Designing a minibinder against a surface-adhesin protein E-like domain

The surface this binder covers runs from a patch of strands and short turns on the target, along its C-terminal helix and tail, and around to a second group of strands and loops. It mixes aromatic and aliphatic side chains with a good deal of arginine. The target is the surface-adhesin protein E-like domain-containing protein of a Comamonadaceae bacterium, and the binder is a largely helical miniprotein of 92 residues.

Target sequence: MLAALALALGAGTVNAAAEWFTIVGDPRDPAVDTVQVDPTSIMGVGDLKLFKLRVNRQATRQNPRGVKFRSFESIAEVDCDRKAARYVRTQFYEAPLWQSSSTAVDYGTTTDSPMVFRAMEPNPADRIIRAVCTYR

Starting binder: DISALQFSPAYLDELRATRAGMTRRDAKRLIDRLHDEVFDFADRNGYRGPEAQVKTFQMIVELGDALVDVFGLSPEEEARNERDDRELRGFD

In silico complex, binder last:
Amino acid sequence: MLAALALALGAGTVNAAAEWFTIVGDPRDPAVDTVQVDPTSIMGVGDLKLFKLRVNRQATRQNPRGVKFRSFESIAEVDCDRKAARYVRTQFYEAPLWQSSSTAVDYGTTTDSPMVFRAMEPNPADRIIRAVCTYR
Amino acid sequence: DISALQFSPAYLDELRATRAGMTRRDAKRLIDRLHDEVFDFADRNGYRGPEAQVKTFQMIVELGDALVDVFGLSPEEEARNERDDRELRGFD
């Protein structure tokens, strides 16, 4: 009389989850402008730094390519000599808080995607660039 | 213990109080020394996991904020901010 022991042989792998640090805002509140950085994603590539960030906006916005969004997650690069950053690849979400349907834009090597946080006060760009460029 | 990786509020307040006479070059050297001390402490104590990375980044952000409170933004940062405010093609 042995009870069958069901072994859970799932694909329960530990995904490489981002570790989000909040620069501004509140990542649980869809009505608040929020910017988060993943410090574990920071890496040097040649003379540049790459890192991941995500942004929630308090209202729907539209990027220059016509994509409407409430939030996005991006891989960005920083030129620490120029103290400037740009988005390399961005996943735009129509819903707040990085959920639901999304559209990917790959900027590649173009320079038409500066990381500027338009109409966000306080503006976190300086703080992010300074910290990413300092982080080893 | 990862909680040892932090700047005390009193230290940050003292940094703000020592502004007189310090040039921006002196401040940069101080910043670089403080960042090195953070990483050296973490390395000596084996704090290298994801939680330690986040805490170290937080300390770097806090240090930067305190030094801007003391010295303001650099001319390069002010120029970038003016350019970014005028950049119409941004989406953030």

Every structure and every effect of an edit described here is computed, not measured. Each round changes the binder and compares the result with the incumbent, meaning the best design so far, which at first is the starting one.

Round 1 is V54L, and with it the binder is predicted to grip the target about the same. Val54, in the binder's third helix, rests against the target's Glu19, Phe21 and Pro39, and leucine reaches the same residues. Binder Gln53 picks up a hydrogen bond to target Tyr135. The site seems to have room for a larger aliphatic group without rewarding it, and the incumbent stays.

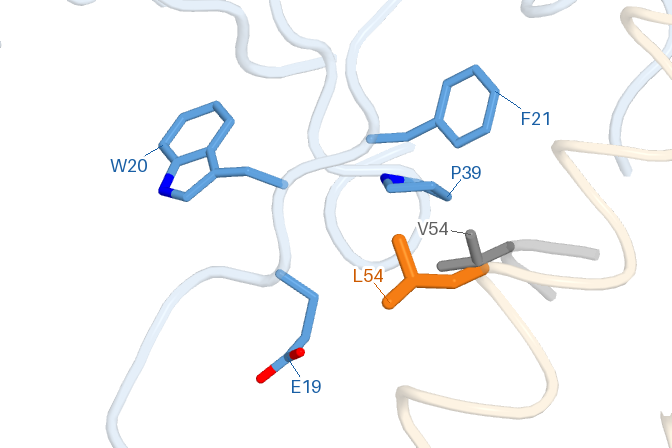
V54L beside target Glu19, Trp20, Phe21 and Pro39, with the old side chain gray, the new one orange and target residues blue, as in all the close-ups. These views use one predicted model apiece and draw its polar contacts as dashes; only those that persist from model to model count as bonds in the text.

In round 2, when I2T, I31V and Q53R are applied, contact with the target should persist unchanged. Binder positions 2, in a loop, and 31, in the second helix, have no lasting contact before or after. Gln53 lies against target Thr40, while the longer arginine also leans on Tyr135 and hydrogen-bonds to it and to the backbone of Thr40 and Ile42. These extra bonds bring the set no net gain, perhaps because water competes for them, and it is dropped.

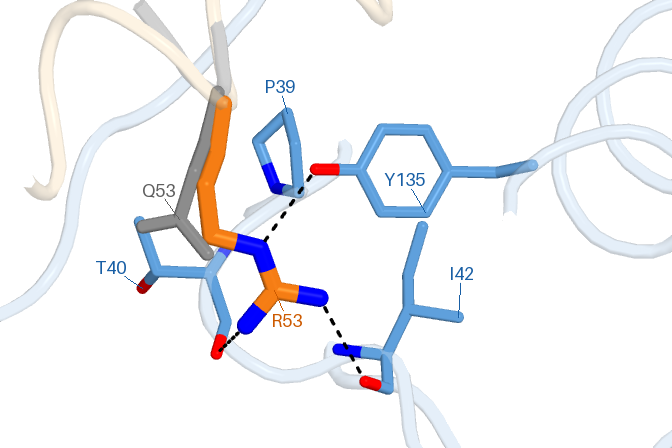
Q53R with target Pro39, Thr40, Ile42 and Tyr135.

Round 3 combines D36T, F57I and E77R, and predicted affinity turns out far lower, with no reliable placement of the binder. In the incumbent, Asp36 and Glu77 form salt bridges with target Arg136 and Arg130. Phe57, in the third helix, fills a hydrophobic pocket lined by target Phe21, Val37, Pro39, Ile42, Ala131, Val132 and Tyr135. The edits remove one charge partner, reverse another and shrink the pocket residue, so any of them could contribute.

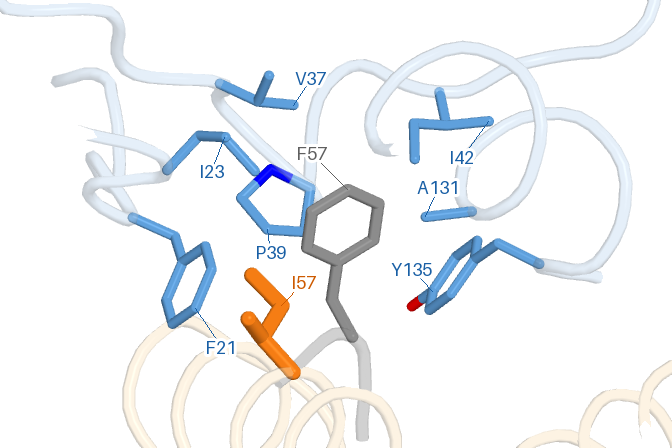
F57I laid onto the earlier design's pose, among target Phe21, Ile23, Val37, Pro39, Ile42, Ala131 and Tyr135.

Round 4 tries T56S, which is predicted to be neutral as far as binding goes. Thr56, in the third helix, sits against target Tyr135, and serine, a methyl group short, only grazes it. Farther away, binder Phe91 loses touch with target Asn63 and Tyr87. The methyl contact appears to be worth little, and the incumbent stays.

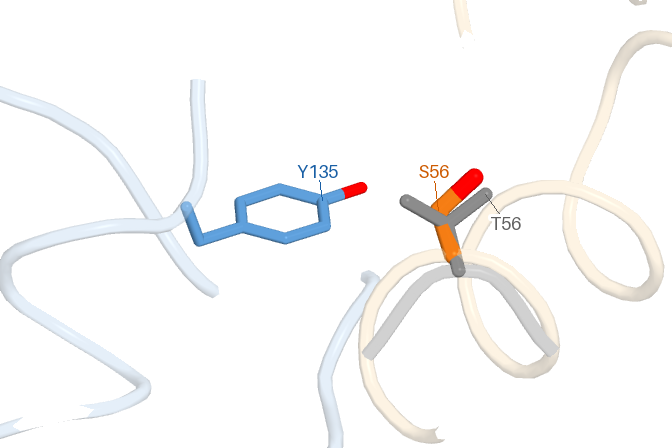
T56S next to target Tyr135.

Round 5 brings I60W, F91A and D92N, which together are likely detrimental to binding relative to the incumbent. Tryptophan keeps binder Ile60's contacts with target Ala131, Thr134 and Tyr135, and adds hydrogen bonds to Thr134 and the Ala131 backbone. The binder's tail, however, lets go. Phe91 had nestled among target Asn63, Pro64, Phe69, Phe72, Tyr87, Phe92 and Tyr107, and Asp92 had touched Phe72 and bonded to the Arg118 backbone, but neither replacement holds on.

The pose also shifts. Binder Val68 meets target Arg130, while Thr56 leaves Tyr135 and Phe57 leaves Val132. Emptying the aromatic site is a plausible cause of the drop, though the bulky tryptophan may share the blame.

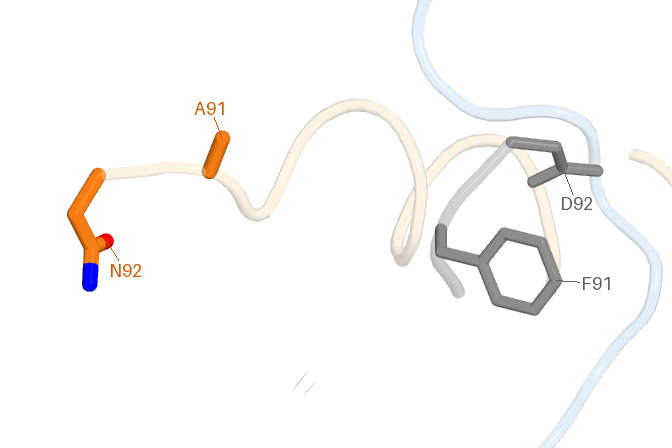
F91A and D92N, with the old binder laid onto the new pose and no target residue near enough to draw.

In round 6, with V54H, D65Y and F91H, the modelled binder grips the target worse. His54 keeps target Phe21 and Pro39 but loses Glu19. Tyr65, in the third helix, still touches target Arg127 and bonds to the Ile23 backbone, but gives up the aspartate's salt bridge. His91 stays in the aromatic site and hydrogen-bonds to target Tyr107, trading Asn63 and Pro64 for Thr90.

The pose moves, and new polar links appear, including a salt bridge from binder Asp40 to target Arg136. They may not repay the lost Arg127 pairing and the more polar groups in greasy sites, but the edits cannot be separated.

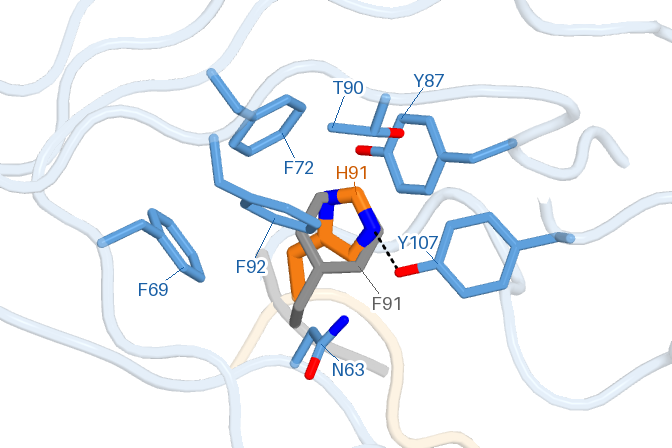
F91H among target Asn63, Phe69, Phe72, Tyr87, Thr90, Phe92 and Tyr107.

In round 7, when F57H is applied, contact with the target should weaken sharply, and no dependable complex emerges. This single edit isolates the binder residue in the pocket between target Phe21 and Tyr135. Histidine is also a flat ring, but it is smaller and has nitrogens that need hydrogen-bond partners. The pocket apparently needs hydrophobic bulk as well as a ring shape.

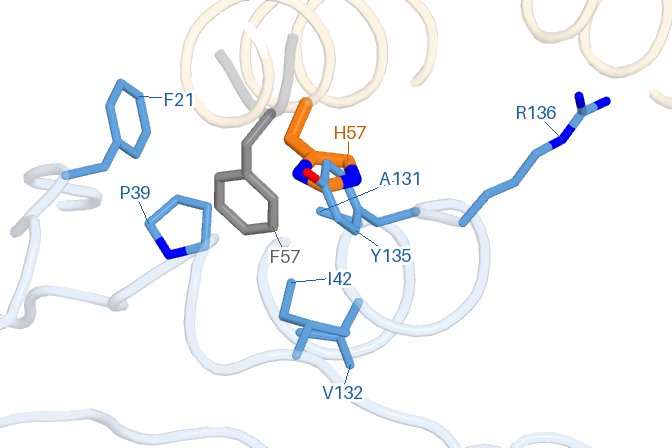
F57H laid onto the earlier design's pose, with target Phe21, Pro39, Ile42, Ala131, Val132, Tyr135 and Arg136.

Round 8 is D84I, after which computed affinity is essentially unchanged. Asp84, in the binder's fourth helix, lies against target Val116, and so does isoleucine. A hydrophobic partner ought to suit valine, but binder Asn81 loses its hydrogen bond to target Asp126 and Phe91 slips off Tyr87. The effects may cancel, and the edit is not kept.

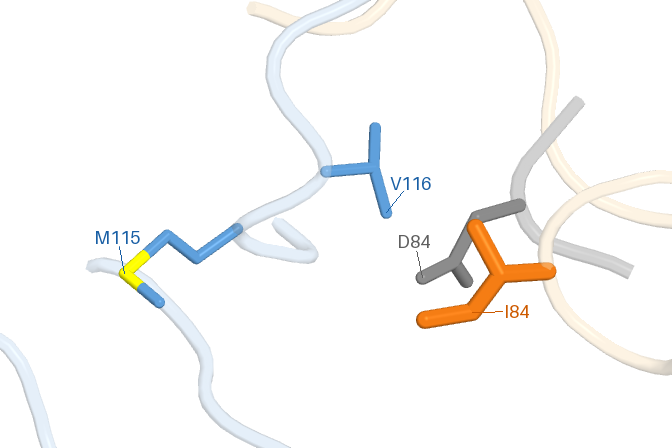
D84I beside target Met115 and Val116.

Round 9 tries F39T, and for binding the target it is expected to be neutral. Phe39, in the second helix, covers target Tyr135 and Arg136, which threonine does not steadily reach. Binder His35 now touches Tyr135 and bonds to the Arg136 backbone, and Ile31 meets Thr134. These neighbors seem to make up for the missing ring, and the incumbent stays.

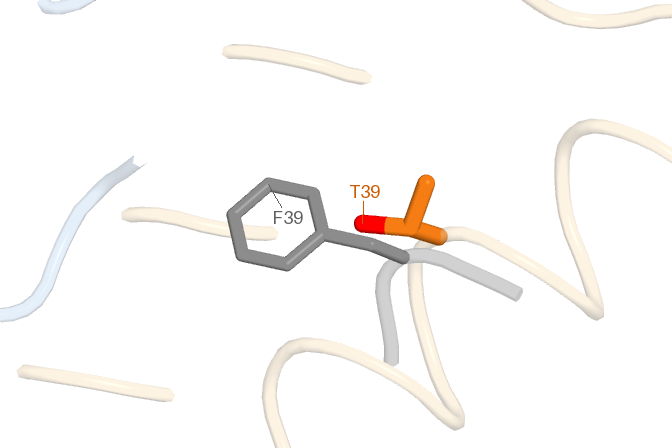
F39T, with the old binder laid onto the new pose and no target residue within drawing range.

Round 10 groups F57N, I60E and F91A, which are likely very detrimental to binding compared with the incumbent. The binder finds no trustworthy position. Asparagine replaces the ring in the target's Phe21 pocket, glutamate puts a charge where isoleucine met target Ala131, and alanine removes the tail's ring. The result fits round 7, but says little about positions 60 and 91 individually.

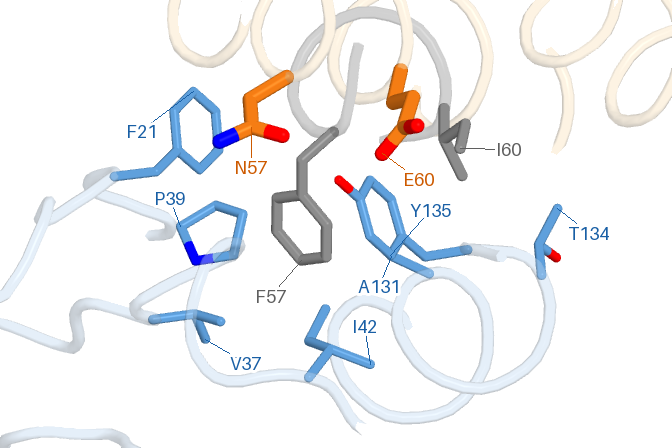
F57N and I60E laid onto the earlier design's pose, with target Phe21, Val37, Pro39, Ile42, Ala131, Thr134 and Tyr135.

In round 11, with L73M, the predicted grip is about the same. Leu73, in a binder loop, only brushes target Asp126 and Arg130, and methionine brushes just Asp126. Elsewhere, binder Leu88 comes to rest against target Arg118. Swapping similar hydrophobic side chains at the rim seems to matter little, and the edit is dropped.

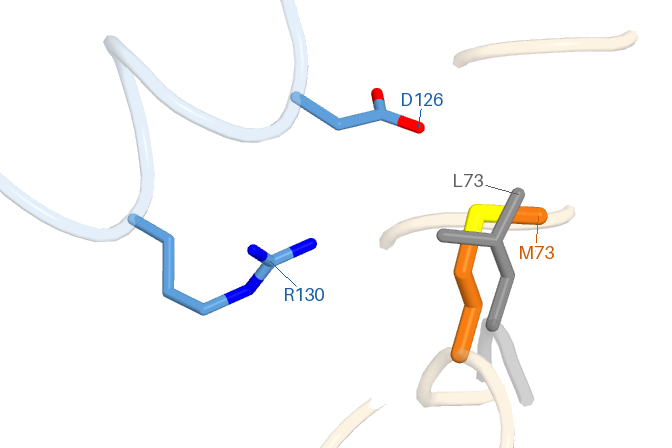
L73M near target Asp126 and Arg130.

In round 12, when F39Y, D65Y and E87R are applied, contact should weaken greatly, and the prediction settles on no credible pose. The edits add a hydroxyl to the ring by target Tyr135 and Arg136, remove the salt bridge to Arg127, and reverse a fourth-helix charge that had no regular contact. Losing acids against an arginine-rich surface could hurt. Still, the round 6 design carried Tyr65 and docked, so the contacts identify no single culprit.

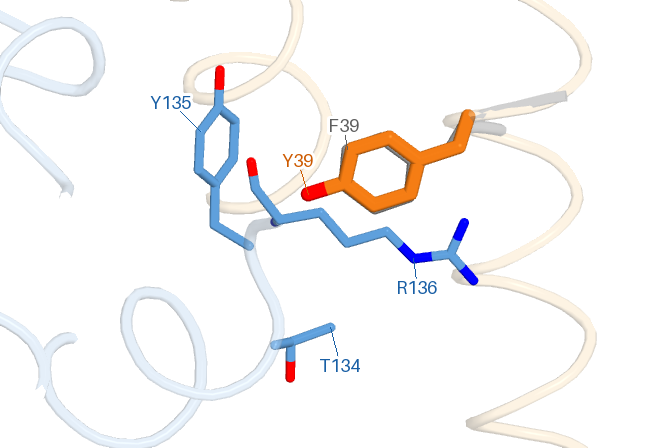
F39Y laid onto the earlier design's pose, beside target Thr134, Tyr135 and Arg136.

Round 13 is F39S, and predicted affinity turns out much as before. Like threonine, serine gives up the ring's contacts with target Tyr135 and Arg136. Binder Asp32 now forms a salt bridge and a backbone hydrogen bond with Arg136, and His35 bonds to that residue's backbone. The target's tail again seems to find other partners, and the incumbent stays.

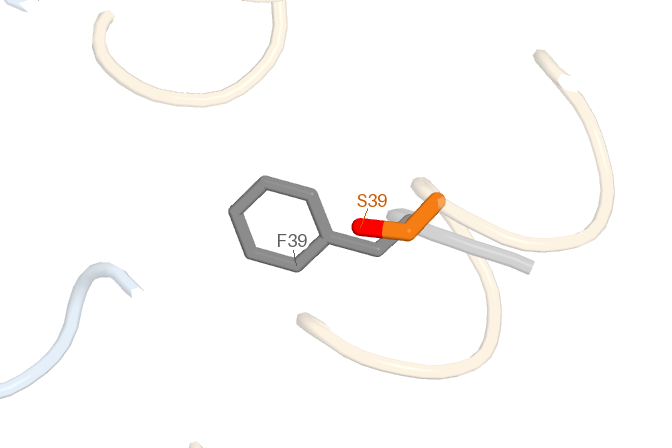
F39S, with the old binder laid onto the new pose and no target residue close enough to show.

Round 14 tries R29A, which is neutral as far as modelled binding goes. Position 29, in the binder's second helix, makes no sustained contact as either arginine or alanine. Removing a positive charge there brings no evident benefit, so it is not adopted.

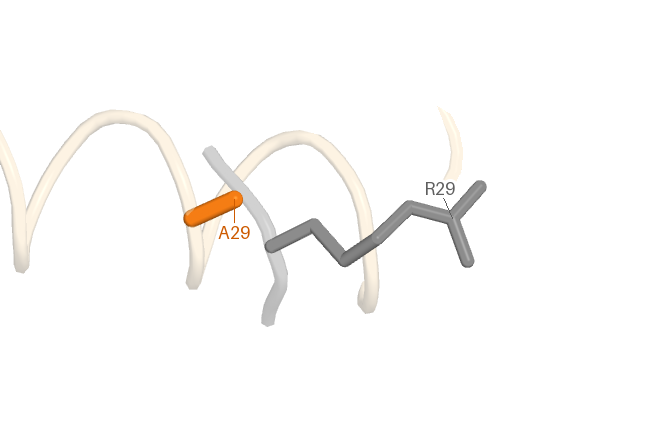
R29A, with no target residue near enough to draw.

Round 15 is L88A, likely neutral for binding relative to the incumbent. Leu88, in the binder's tail, hydrogen-bonds through its backbone to target Arg118, and alanine leaves only a glancing contact. Neither the leucine side chain nor that bond looks essential, and the incumbent stays.

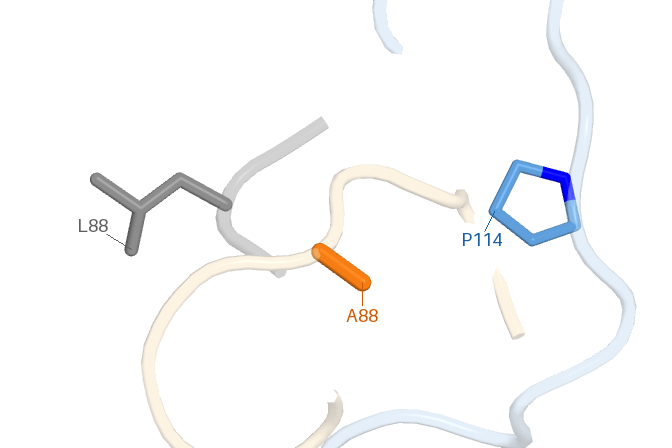
L88A, with the old binder laid onto the new pose, near target Pro114.

In round 16, with L88R, the binder is predicted to grip the target better. The local contacts do not explain this, since leucine's backbone bond gives way to a positive charge close to target Arg118, normally a repulsive arrangement. Farther along the tail, binder Phe91 gains a backbone hydrogen bond to target Arg61 and Asp92 settles against Tyr87. A better-seated tail may be the reason, and this design becomes the incumbent.

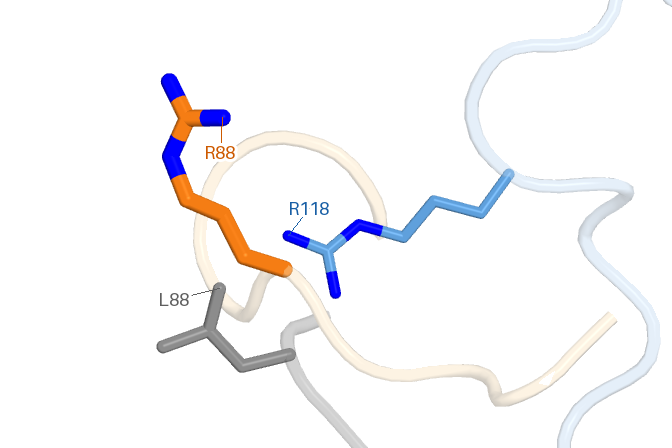
L88R beside target Arg118.

In round 17, when H35Y is applied, contact with the target should strengthen. Both histidine and tyrosine lie against target Thr134 from the binder's second helix, but the pose shifts. Binder Phe39 gains contact with Thr134, Val61 with Phe21 and Asp65 with Arg127, while Glu77 moves away from the like-charged target Asp126. Ile60 loses target Tyr135 and Phe91 loses Asn63. The larger ring may seat the helices more favorably overall, and H35Y joins L88R in the incumbent.

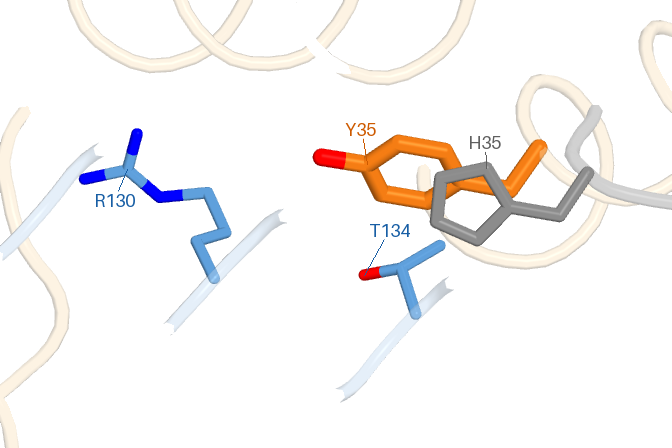
H35Y with target Arg130 and Thr134.

Round 18 combines E37Q, N81R and R88G, and predicted affinity turns out higher. Binder position 37, in the second helix, stays clear of the target. In the fourth helix, Asn81's hydrogen bond to target Asp126 becomes a salt bridge from arginine. Arg88, which in the incumbent touches target Val116 and Asn123 and pairs backbones with Ala119, gives way to a glycine whose backbone bonds to Arg118.

Binder Phe91 regains target Asn63, Pro64 and Phe69, while Val61 leaves Phe21, Glu87 leaves Val116 and Arg83 loses a bond to the Arg82 backbone. The new charge pair and a more flexible tail are both reasonable explanations, but neither is isolated. All three edits are kept.

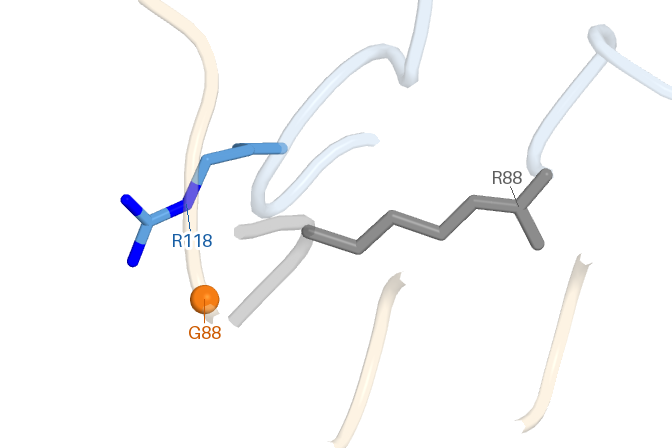
R88G, with the old binder laid onto the new pose, beside target Arg118.

That design is the overall best. It differs from the start by H35Y, E37Q, N81R and L88G, and is predicted to bind far better, with a confidently modelled interface.

Final binder: DISALQFSPAYLDELRATRAGMTRRDAKRLIDRLYDQVFDFADRNGYRGPEAQVKTFQMIVELGDALVDVFGLSPEEEARRERDDREGRGFD

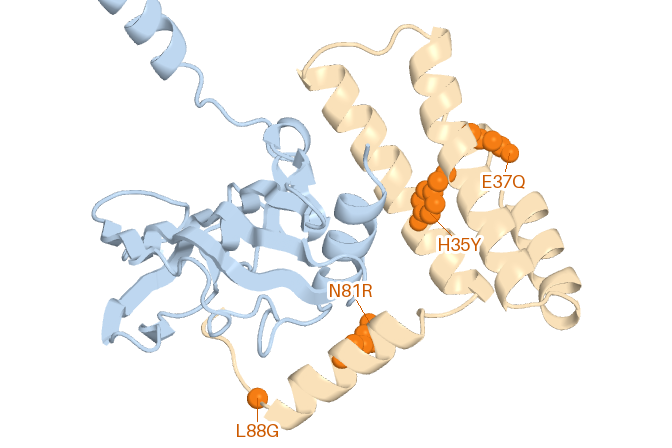
The whole final complex, with the target pale blue, the binder pale orange and side chains that differ from the start as orange spheres.

Above all, the predictions favor phenylalanine at binder position 57, in the pocket between target Phe21 and Tyr135, flanked by aliphatic residues at 54 and 60. They also appear to favor Phe91 in the target's aromatic cluster around Phe72 and Tyr87, with Asp92 bonding alongside, though those positions were only changed together with others. Tyrosine is preferred to histidine at 35, against target Thr134.

Around these anchors, the best model matches charges. Binder Asp36, Asp65 and Glu77 face target Arg136, Arg127 and Arg130, and binder Arg80 and Arg81 face target Asp126. Position 88 seems to matter through how the tail sits, and accepts both arginine and glycine. Binder positions 29, 56, 73 and 84 tolerate the substitutions tried, and 39 tolerates small polar residues. The predictions argue most firmly against a smaller or polar residue at 57, and more tentatively against removing the ring at 91 or the acids that pair with the target's arginines.